# Substitutions in a nanobody designed against PqqD

The target was the bacterial pyrroloquinoline quinone biosynthesis peptide chaperone PqqD.

Target sequence: MTTPHATPQAIPRLRRGVRCAYDRTRDTDVVLFPEGVLLLNPTASAVLDACDGATSIAAITHTLATEFHGVQATDILDLLTRLAARRVVDLD

Starting nanobody, numbered sequentially along the chain: EVQLVESGGGLVQPGGSLTLSCAASGFTVSSKDMAWYRQAPGKKRELVAGIDIGGGTFYMDSVKGRFTISRDNAKNSVYLQMNSLRAEDTAVYYCATNVRSSIPLYTEEEFDLWGQGTLVTVSS

The two are predicted to dock like this:
Amino acid sequence: MTTPHATPQAIPRLRRGVRCAYDRTRDTDVVLFPEGVLLLNPTASAVLDACDGATSIAAITHTLATEFHGVQATDILDLLTRLAARRVVDLD
Amino acid sequence: EVQLVESGGGLVQPGGSLTLSCAASGFTVSSKDMAWYRQAPGKKRELVAGIDIGGGTFYMDSVKGRFTISRDNAKNSVYLQMNSLRAEDTAVYYCATNVRSSIPLYTEEEFDLWGQGTLVTVSS
Repeated sequence: MTTPHATPQAIPRLRRGVRCAYDRTRDTDVVLFPEGVLLLNPTASAVLDACDGATSIAAITHTLATEFHGVQATDILDLLTRLAARRVVDLD
Repeated sequence: EVQLVESGGGLVQPGGSLTLSCAASGFTVSSKDMAWYRQAPGKKRELVAGIDIGGGTFYMDSVKGRFTISRDNAKNSVYLQMNSLRAEDTAVYYCATNVRSSIPLYTEEEFDLWGQGTLVTVSS
């Protein structure tokens, strides 16, 4: 029933119970969600920070492409599809 | 054609040191996040350390301060310097990356290229 596939028009937001934090012990960003913890590289962290429920994936991609050399729209779509499947983000 | 080959494992006494190497072929290590995992007998494979494309490093609590991950782009290799080794560090150590995506999540199922592993035994 659920379609976790991200599209450029989707407007992602963090699901309830999900938050991003900095893990001082590991010196890296993490996302905390009910099923556990995921460690994030800087690009993934920036994508999740942009998931505010008001910004389309296309707009997120445009903003991040200038900062994160070599990152393409398909990479961000794939990441958000995987995060939606893990119940970290909602896509609408 | 893409491949990771670990080396440098062996038998070492508690408190000793060992350097693991991970040689990559078919891709450039500087273009991918690289990680070391380990699997002790009877346990799940666990993340040990990672290095991102920007050179940022991170470590699990159990090894922080004792292990150092590094990258040598000229040799297309990643290293794990292991110091102050303990019996609990005994495991097969694996180098891993995600070849198909530039934005990995750091979970075992997200990594699609693995080496065959190198055994580290710390015996007292």

All structures and outcomes here were computed predictions, and binding was never measured.

## Trial 1: Asp33Ser and Ser101Asp

When it came to Asp33Ser in CDR1 with Ser101Asp in CDR3, predicted binding got much worse. In the starting nanobody, Asp33 hydrogen-bonded to target Asn41 and Ser101 to target Arg82. The variant could not be placed reliably on the target, so its contacts were unknown, and the effects of the two substitutions could not be separated. The starting design remained the parent sequence.

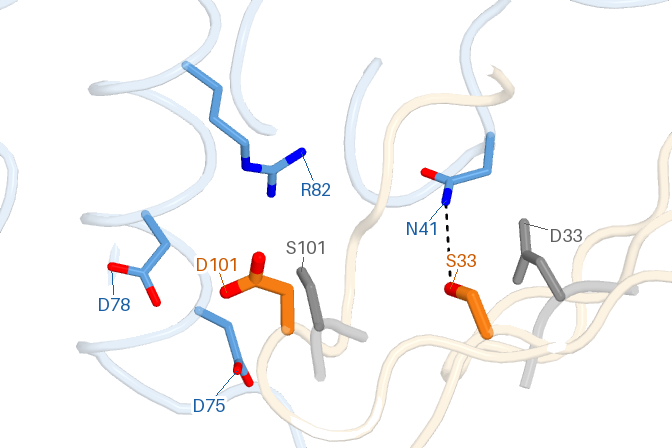
Asp33Ser and Ser101Asp near target Asn41, Asp75, Asp78 and Arg82, with old side chains in gray, new ones in orange and target residues in blue. The close-ups each come from a single predicted structure, whose polar contacts are dashed; some don't hold up in repeat predictions, and the text doesn't count them.

## Trial 2: Ile103Leu

In mutant Ile103Leu, modelled target binding was diminished. Ile103, in CDR3, lay against the target's helical residues Thr43, Ala44, Asp75, Ile76 and Leu79, and its backbone hydrogen-bonded to target Arg82. Leucine gave no dependable model of the complex and was dropped. Because it has the same volume but branches differently, the result suggested that shape mattered here as well as hydrophobicity.

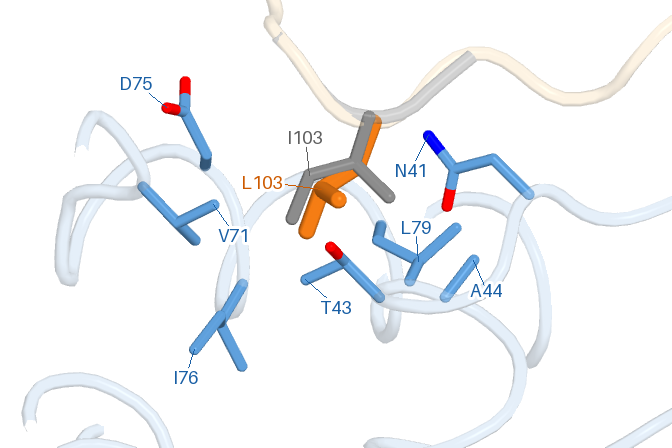
Ile103Leu among target Thr43, Ala44, Asp75, Ile76 and Leu79.

## Trial 3: Phe58Leu

Phe58Leu was predicted to make the nanobody a looser binder than the parent sequence. This CDR2 phenylalanine rested on the target's strand residues Thr28 and Leu39. Leucine may have been too small to replace the flat ring, although the variant's binding geometry was too uncertain to show this. Phe58 stayed.

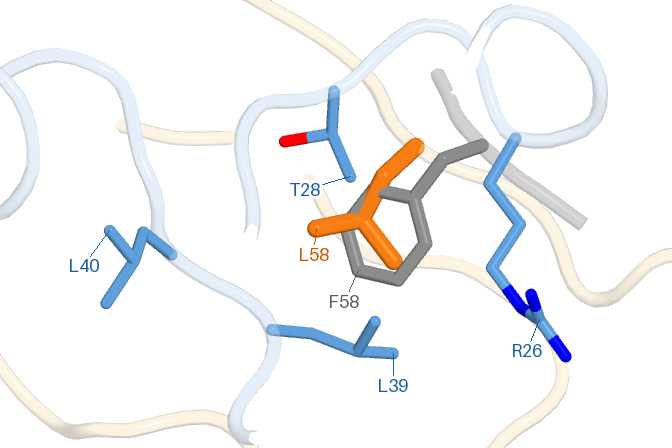
Phe58Leu beside target Arg26, Thr28, Leu39 and Leu40.

## Trial 4: Ser101Arg and Glu109Asp

The CDR3 variant with Ser101Arg and Glu109Asp behaved as an improved binder in the predictions. Ser101 had hydrogen-bonded to target Arg82. Arg101 instead packed against that residue, despite their like charges, and formed a salt bridge with target Asp78. Asp109 kept the glutamate's salt bridge to target Arg86 but gave up its packing there.

Binder Ser102, Leu105 and Tyr106 also gained packing against target Asp75, Arg86 and Leu40, respectively, which suggested a closer fit of the loop. This trial alone could not divide the credit, and both substitutions entered the parent sequence.

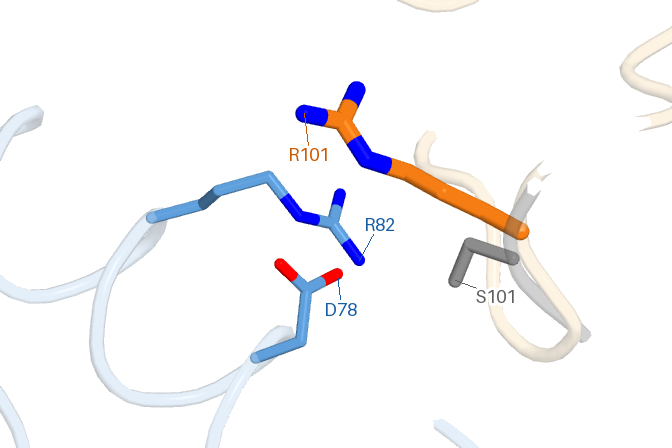
Ser101Arg with target Asp78 and Arg82.

## Trial 5: Ile103Val

With Ile103Val, computed binding to the target got far worse. In the new parent sequence, Ile103 contacted target Thr43, Ala44, Asp75 and Leu79. Valine keeps the branching but is one carbon shorter, so it probably underfilled the site. No trustworthy structure was available to confirm this, and isoleucine was retained.

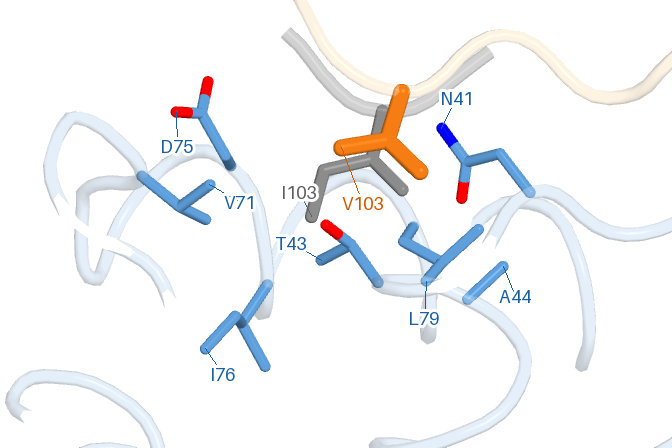
Ile103Val among target Thr43, Ala44, Asp75 and Leu79.

## Trial 6: Thr107Glu

Mutant Thr107Glu showed enhanced target binding in the model. In the parent sequence, this CDR3 threonine only grazed target Leu38 and Arg86. Glutamate packed against both and formed a salt bridge with the arginine. Its longer reach and negative charge plausibly suited this basic part of the target, and it was carried forward.

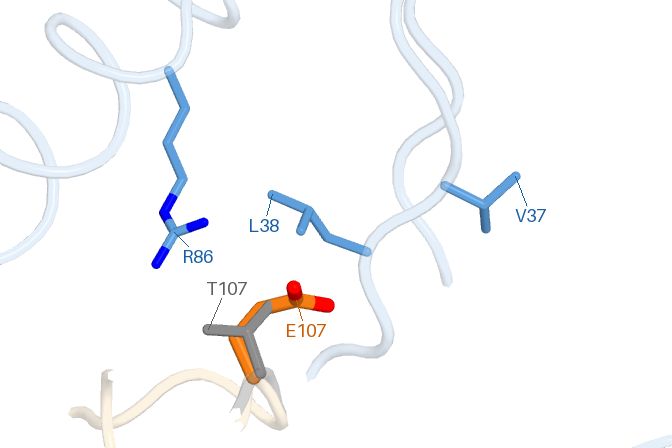
Thr107Glu next to target Val37, Leu38 and Arg86.

## Trial 7: Glu110His

Glu110His made for a far looser predicted binder than the parent sequence. Glu110, in CDR3, had formed salt bridges with both Arg82 and Arg86 on a target helix, whereas histidine made only marginal contact with Arg82. Target Arg86 also lost its packing with binder Glu107 and its salt bridge with binder Asp109. Removing one carboxylate therefore seemed to unsettle a whole charged network, and the substitution was discarded.

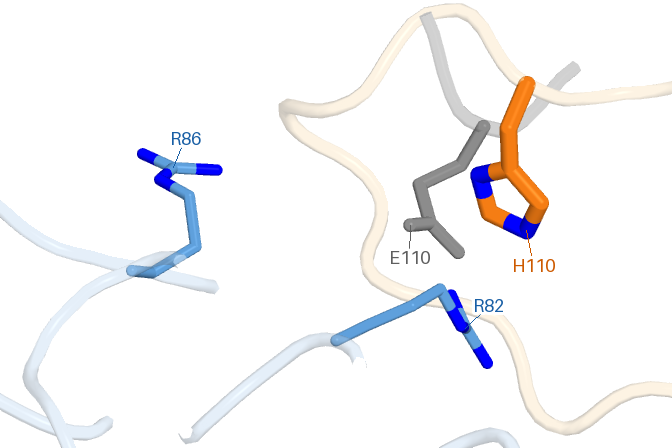
Glu110His with target Arg82 and Arg86.

## Trial 8: Asp52Met and Leu105Trp

The variant combining Asp52Met and Leu105Trp was modelled as a severely compromised binder. Asp52 in CDR2 had touched target Pro42, and Leu105 in CDR3 had sat against target Leu79 and Leu83. Tryptophan may have been too bulky for that helical patch, but the complex was not predicted with confidence and neither substitution was tested alone. Neither was kept.

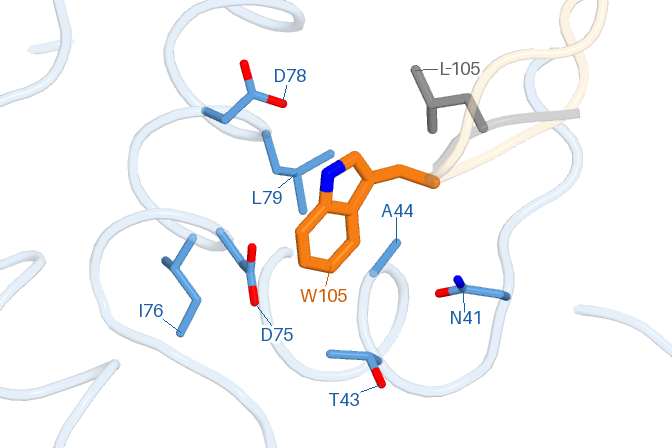
Leu105Trp, shown with target Thr43, Ala44, Asp75, Ile76 and Leu79.

## Trial 9: Tyr106Trp

As for Tyr106Trp, predicted binding got better. The CDR3 tyrosine had contacted target Leu39, Leu40 and Asn41. Tryptophan kept the two leucine contacts and added a backbone-to-backbone hydrogen bond with the target strand at Leu39, while the backbone of binder Pro104 gained a hydrogen bond to target Asn41. The larger ring may have seated the loop where its main chain could pair with the target. Trp106 joined the parent sequence.

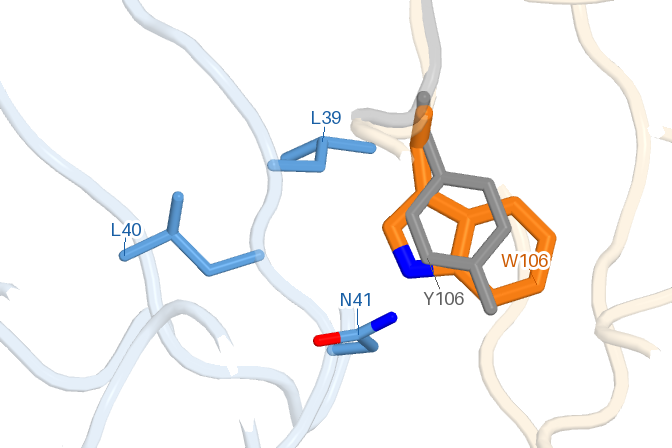
Tyr106Trp alongside target Leu39, Leu40 and Asn41.

## Trial 10: Glu107Asp

In mutant Glu107Asp, computed target binding was reduced. In the current parent sequence, Glu107 packed against target Leu38 and Arg86, though its earlier salt bridge was no longer seen. Aspartate kept the Leu38 contact and made that salt bridge, but it no longer packed against Arg86, and binder Met60 lost its packing with target Arg26. Side-chain length appeared to matter beyond charge pairing, and Glu107 remained.

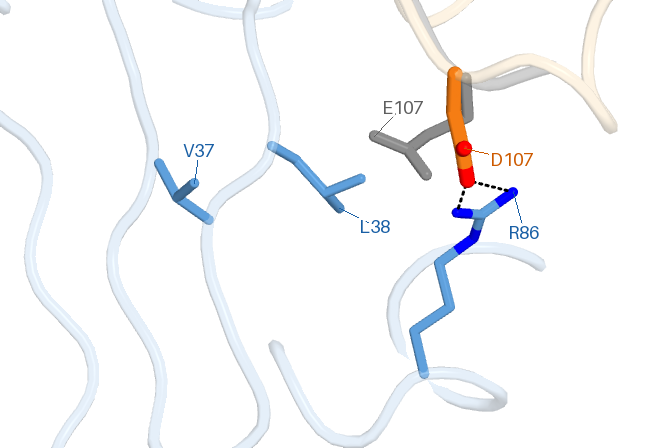
Glu107Asp next to target Val37, Leu38 and Arg86.

## Trial 11: Ile103Phe

Ile103Phe was predicted to leave the nanobody a much looser binder than the parent sequence. Phenylalanine preserved the backbone hydrogen bond to target Arg82 and the contacts with target Thr43 and Asp75, but lost those with Ala44, Ile76 and Leu79. The rigid ring probably could not settle into the hydrophobic part of the site, and it was not adopted.

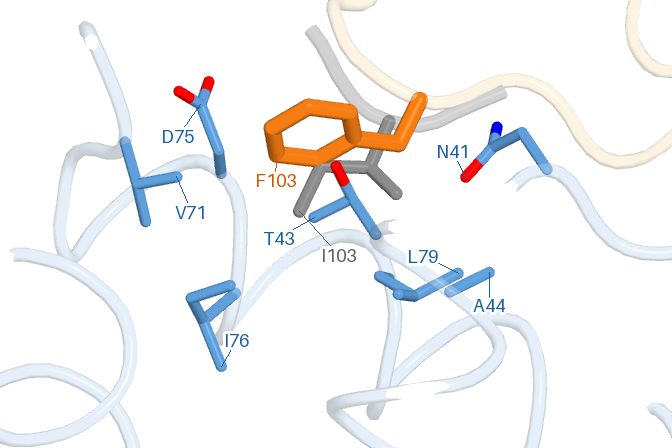
Ile103Phe among target Thr43, Ala44, Asp75, Ile76 and Leu79.

## Trial 12: Pro104Thr

Variant Pro104Thr behaved as a badly compromised binder in the calculations. Both residues made the same backbone hydrogen bond to target Asn41, so the contacts did not explain the result. Proline restricts backbone rotation and may have held its CDR3 neighbours, Ile103 and Leu105, in position. It stayed in the parent sequence.

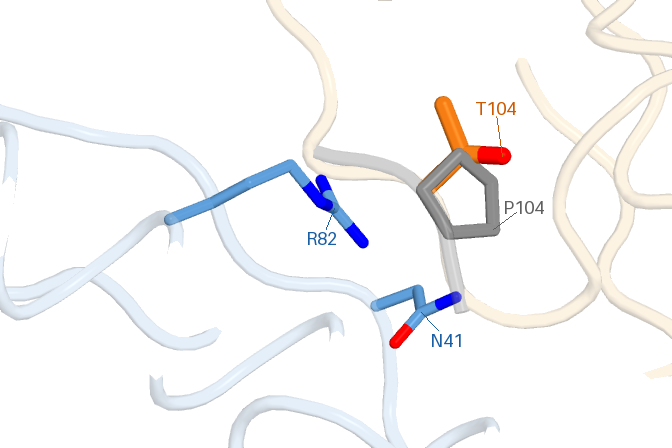
Pro104Thr with target Asn41 and Arg82.

## Trial 13: Ile103Val

When Ile103Val was tried on the parent sequence that now carried Trp106 and Glu107, predicted binding again got far worse. This time the contacts could be read. Valine still touched target Thr43, Ala44 and Leu79 and kept the backbone bond to Arg82, but it fell short of Asp75 and Ile76. This supported the idea that isoleucine's extra carbon helped fill the site, and Ile103 was kept.

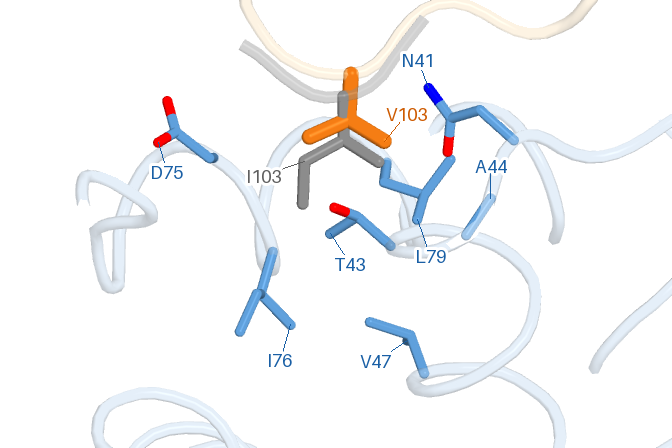
Ile103Val among target Thr43, Ala44, Val47, Asp75, Ile76 and Leu79.

## Trial 14: Asp52Phe and Glu107Asp

In the mutant carrying Asp52Phe and Glu107Asp, modelled target binding was diminished. Phe52 extended the aspartate's contact with target Pro42 to Leu40 and Asn41. Asp107 packed against target Arg86 and formed a salt bridge with it, but lost target Leu38.

Elsewhere, binder Asp33 gained packing against target Asn41, while the backbone hydrogen bonds from binder Pro104 and Trp106 disappeared, as did the tryptophan's contact with target Leu40. The new ring may have crowded CDR3, but Glu107Asp had already been unfavorable alone, so the share due to Phe52 was unclear. Both were dropped.

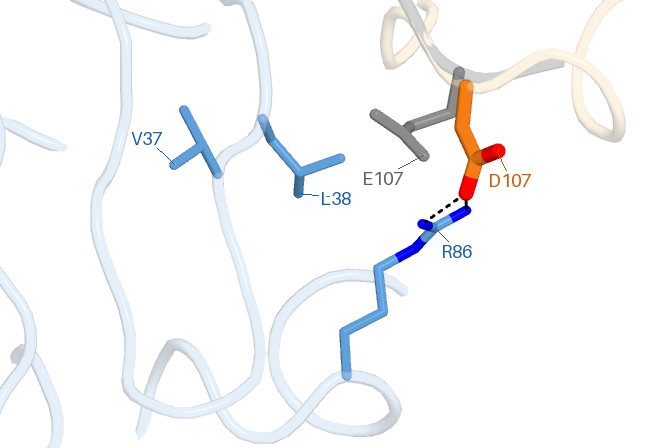
Glu107Asp in the double variant, with target Val37, Leu38 and Arg86.

## Trial 15: Arg101Ser

Arg101Ser, a reversion, was computed to give a far looser binder than the parent sequence. Serine restored the hydrogen bond to target Arg82 but gave up arginine's packing against it, and binder Ser102 stopped packing against target Asp75.

This isolated a contribution from Arg101, which was retained. Its salt bridge to target Asp78 was absent from the model of this parent sequence, so the benefit may have come from packing and loop support that outweighed the nearby like charge.

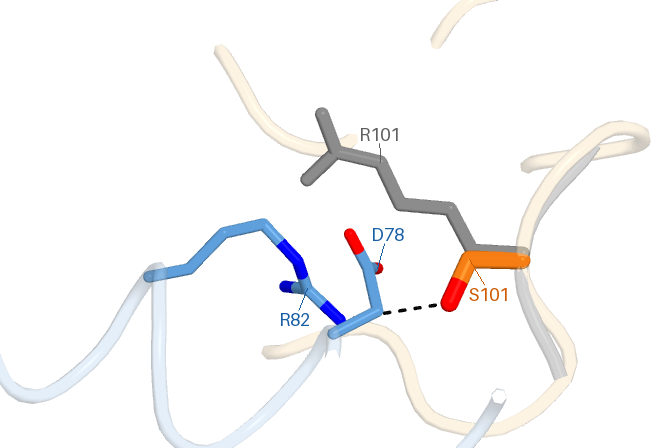
Arg101Ser with target Asp78 and Arg82.

## Trial 16: Asp33Ser and Tyr59Phe

The variant with Asp33Ser and Tyr59Phe behaved as a greatly compromised binder in the predictions. Ser33 lost the aspartate's hydrogen bond to target Asn41 and only brushed that residue. In CDR2, Tyr59 had made glancing contact with target Thr25 and Arg26, and Phe59 did so only with Arg26.

Binder Phe58, Lys64 and Trp106 gained some packing, but Met60 and Ser102 lost some, and Lys64 lost its hydrogen bond to the backbone of target Thr25. Both variants containing Asp33Ser fared very poorly, which pointed to the Asn41 bond, although that substitution was never isolated. The parent sequence was unchanged.

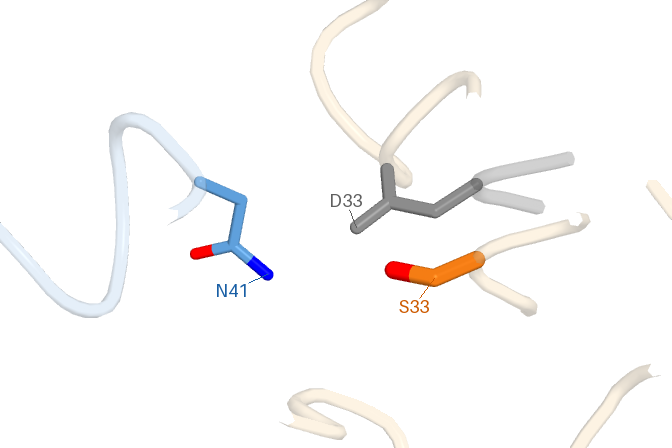
Asp33Ser beside target Asn41.

## Final design and what the predictions favored

The best design was the one from trial 9, carrying Ser101Arg, Tyr106Trp, Thr107Glu and Glu109Asp. It was predicted to bind far better than the starting nanobody, and its interface was modelled with confidence.

Final sequence: EVQLVESGGGLVQPGGSLTLSCAASGFTVSSKDMAWYRQAPGKKRELVAGIDIGGGTFYMDSVKGRFTISRDNAKNSVYLQMNSLRAEDTAVYYCATNVRRSIPLWEEDEFDLWGQGTLVTVSS

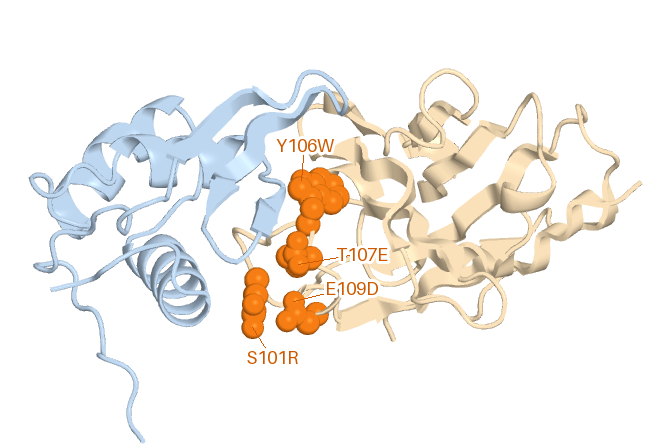
The whole final complex, with the target in pale blue, the binder in pale orange and side chains that differ from the start as orange spheres.

CDR3 carried most of the modelled interface. The predictions favored isoleucine at binder position 103 against the target's helices, proline at 104, and tryptophan at 106 against target Leu39 and Leu40. Around target Arg82 and Arg86, they favored arginine over serine at binder position 101, the reach of glutamate at 107, and a glutamate at 110 that paired with both target arginines. Binder Asp109 also paired with Arg86, though its advantage over glutamate was not established.

Outside CDR3, the predictions preferred phenylalanine to leucine at binder position 58. Support for keeping binder Asp33, Asp52 and the hydrophobic Leu105 was less direct, because they were changed only in double substitutions. The changes to avoid, according to the predictions, were a smaller, bulkier or differently branched side chain at 103, a return to serine at 101, loss of the proline at 104, shortening at 107 and removal of the charge at 110.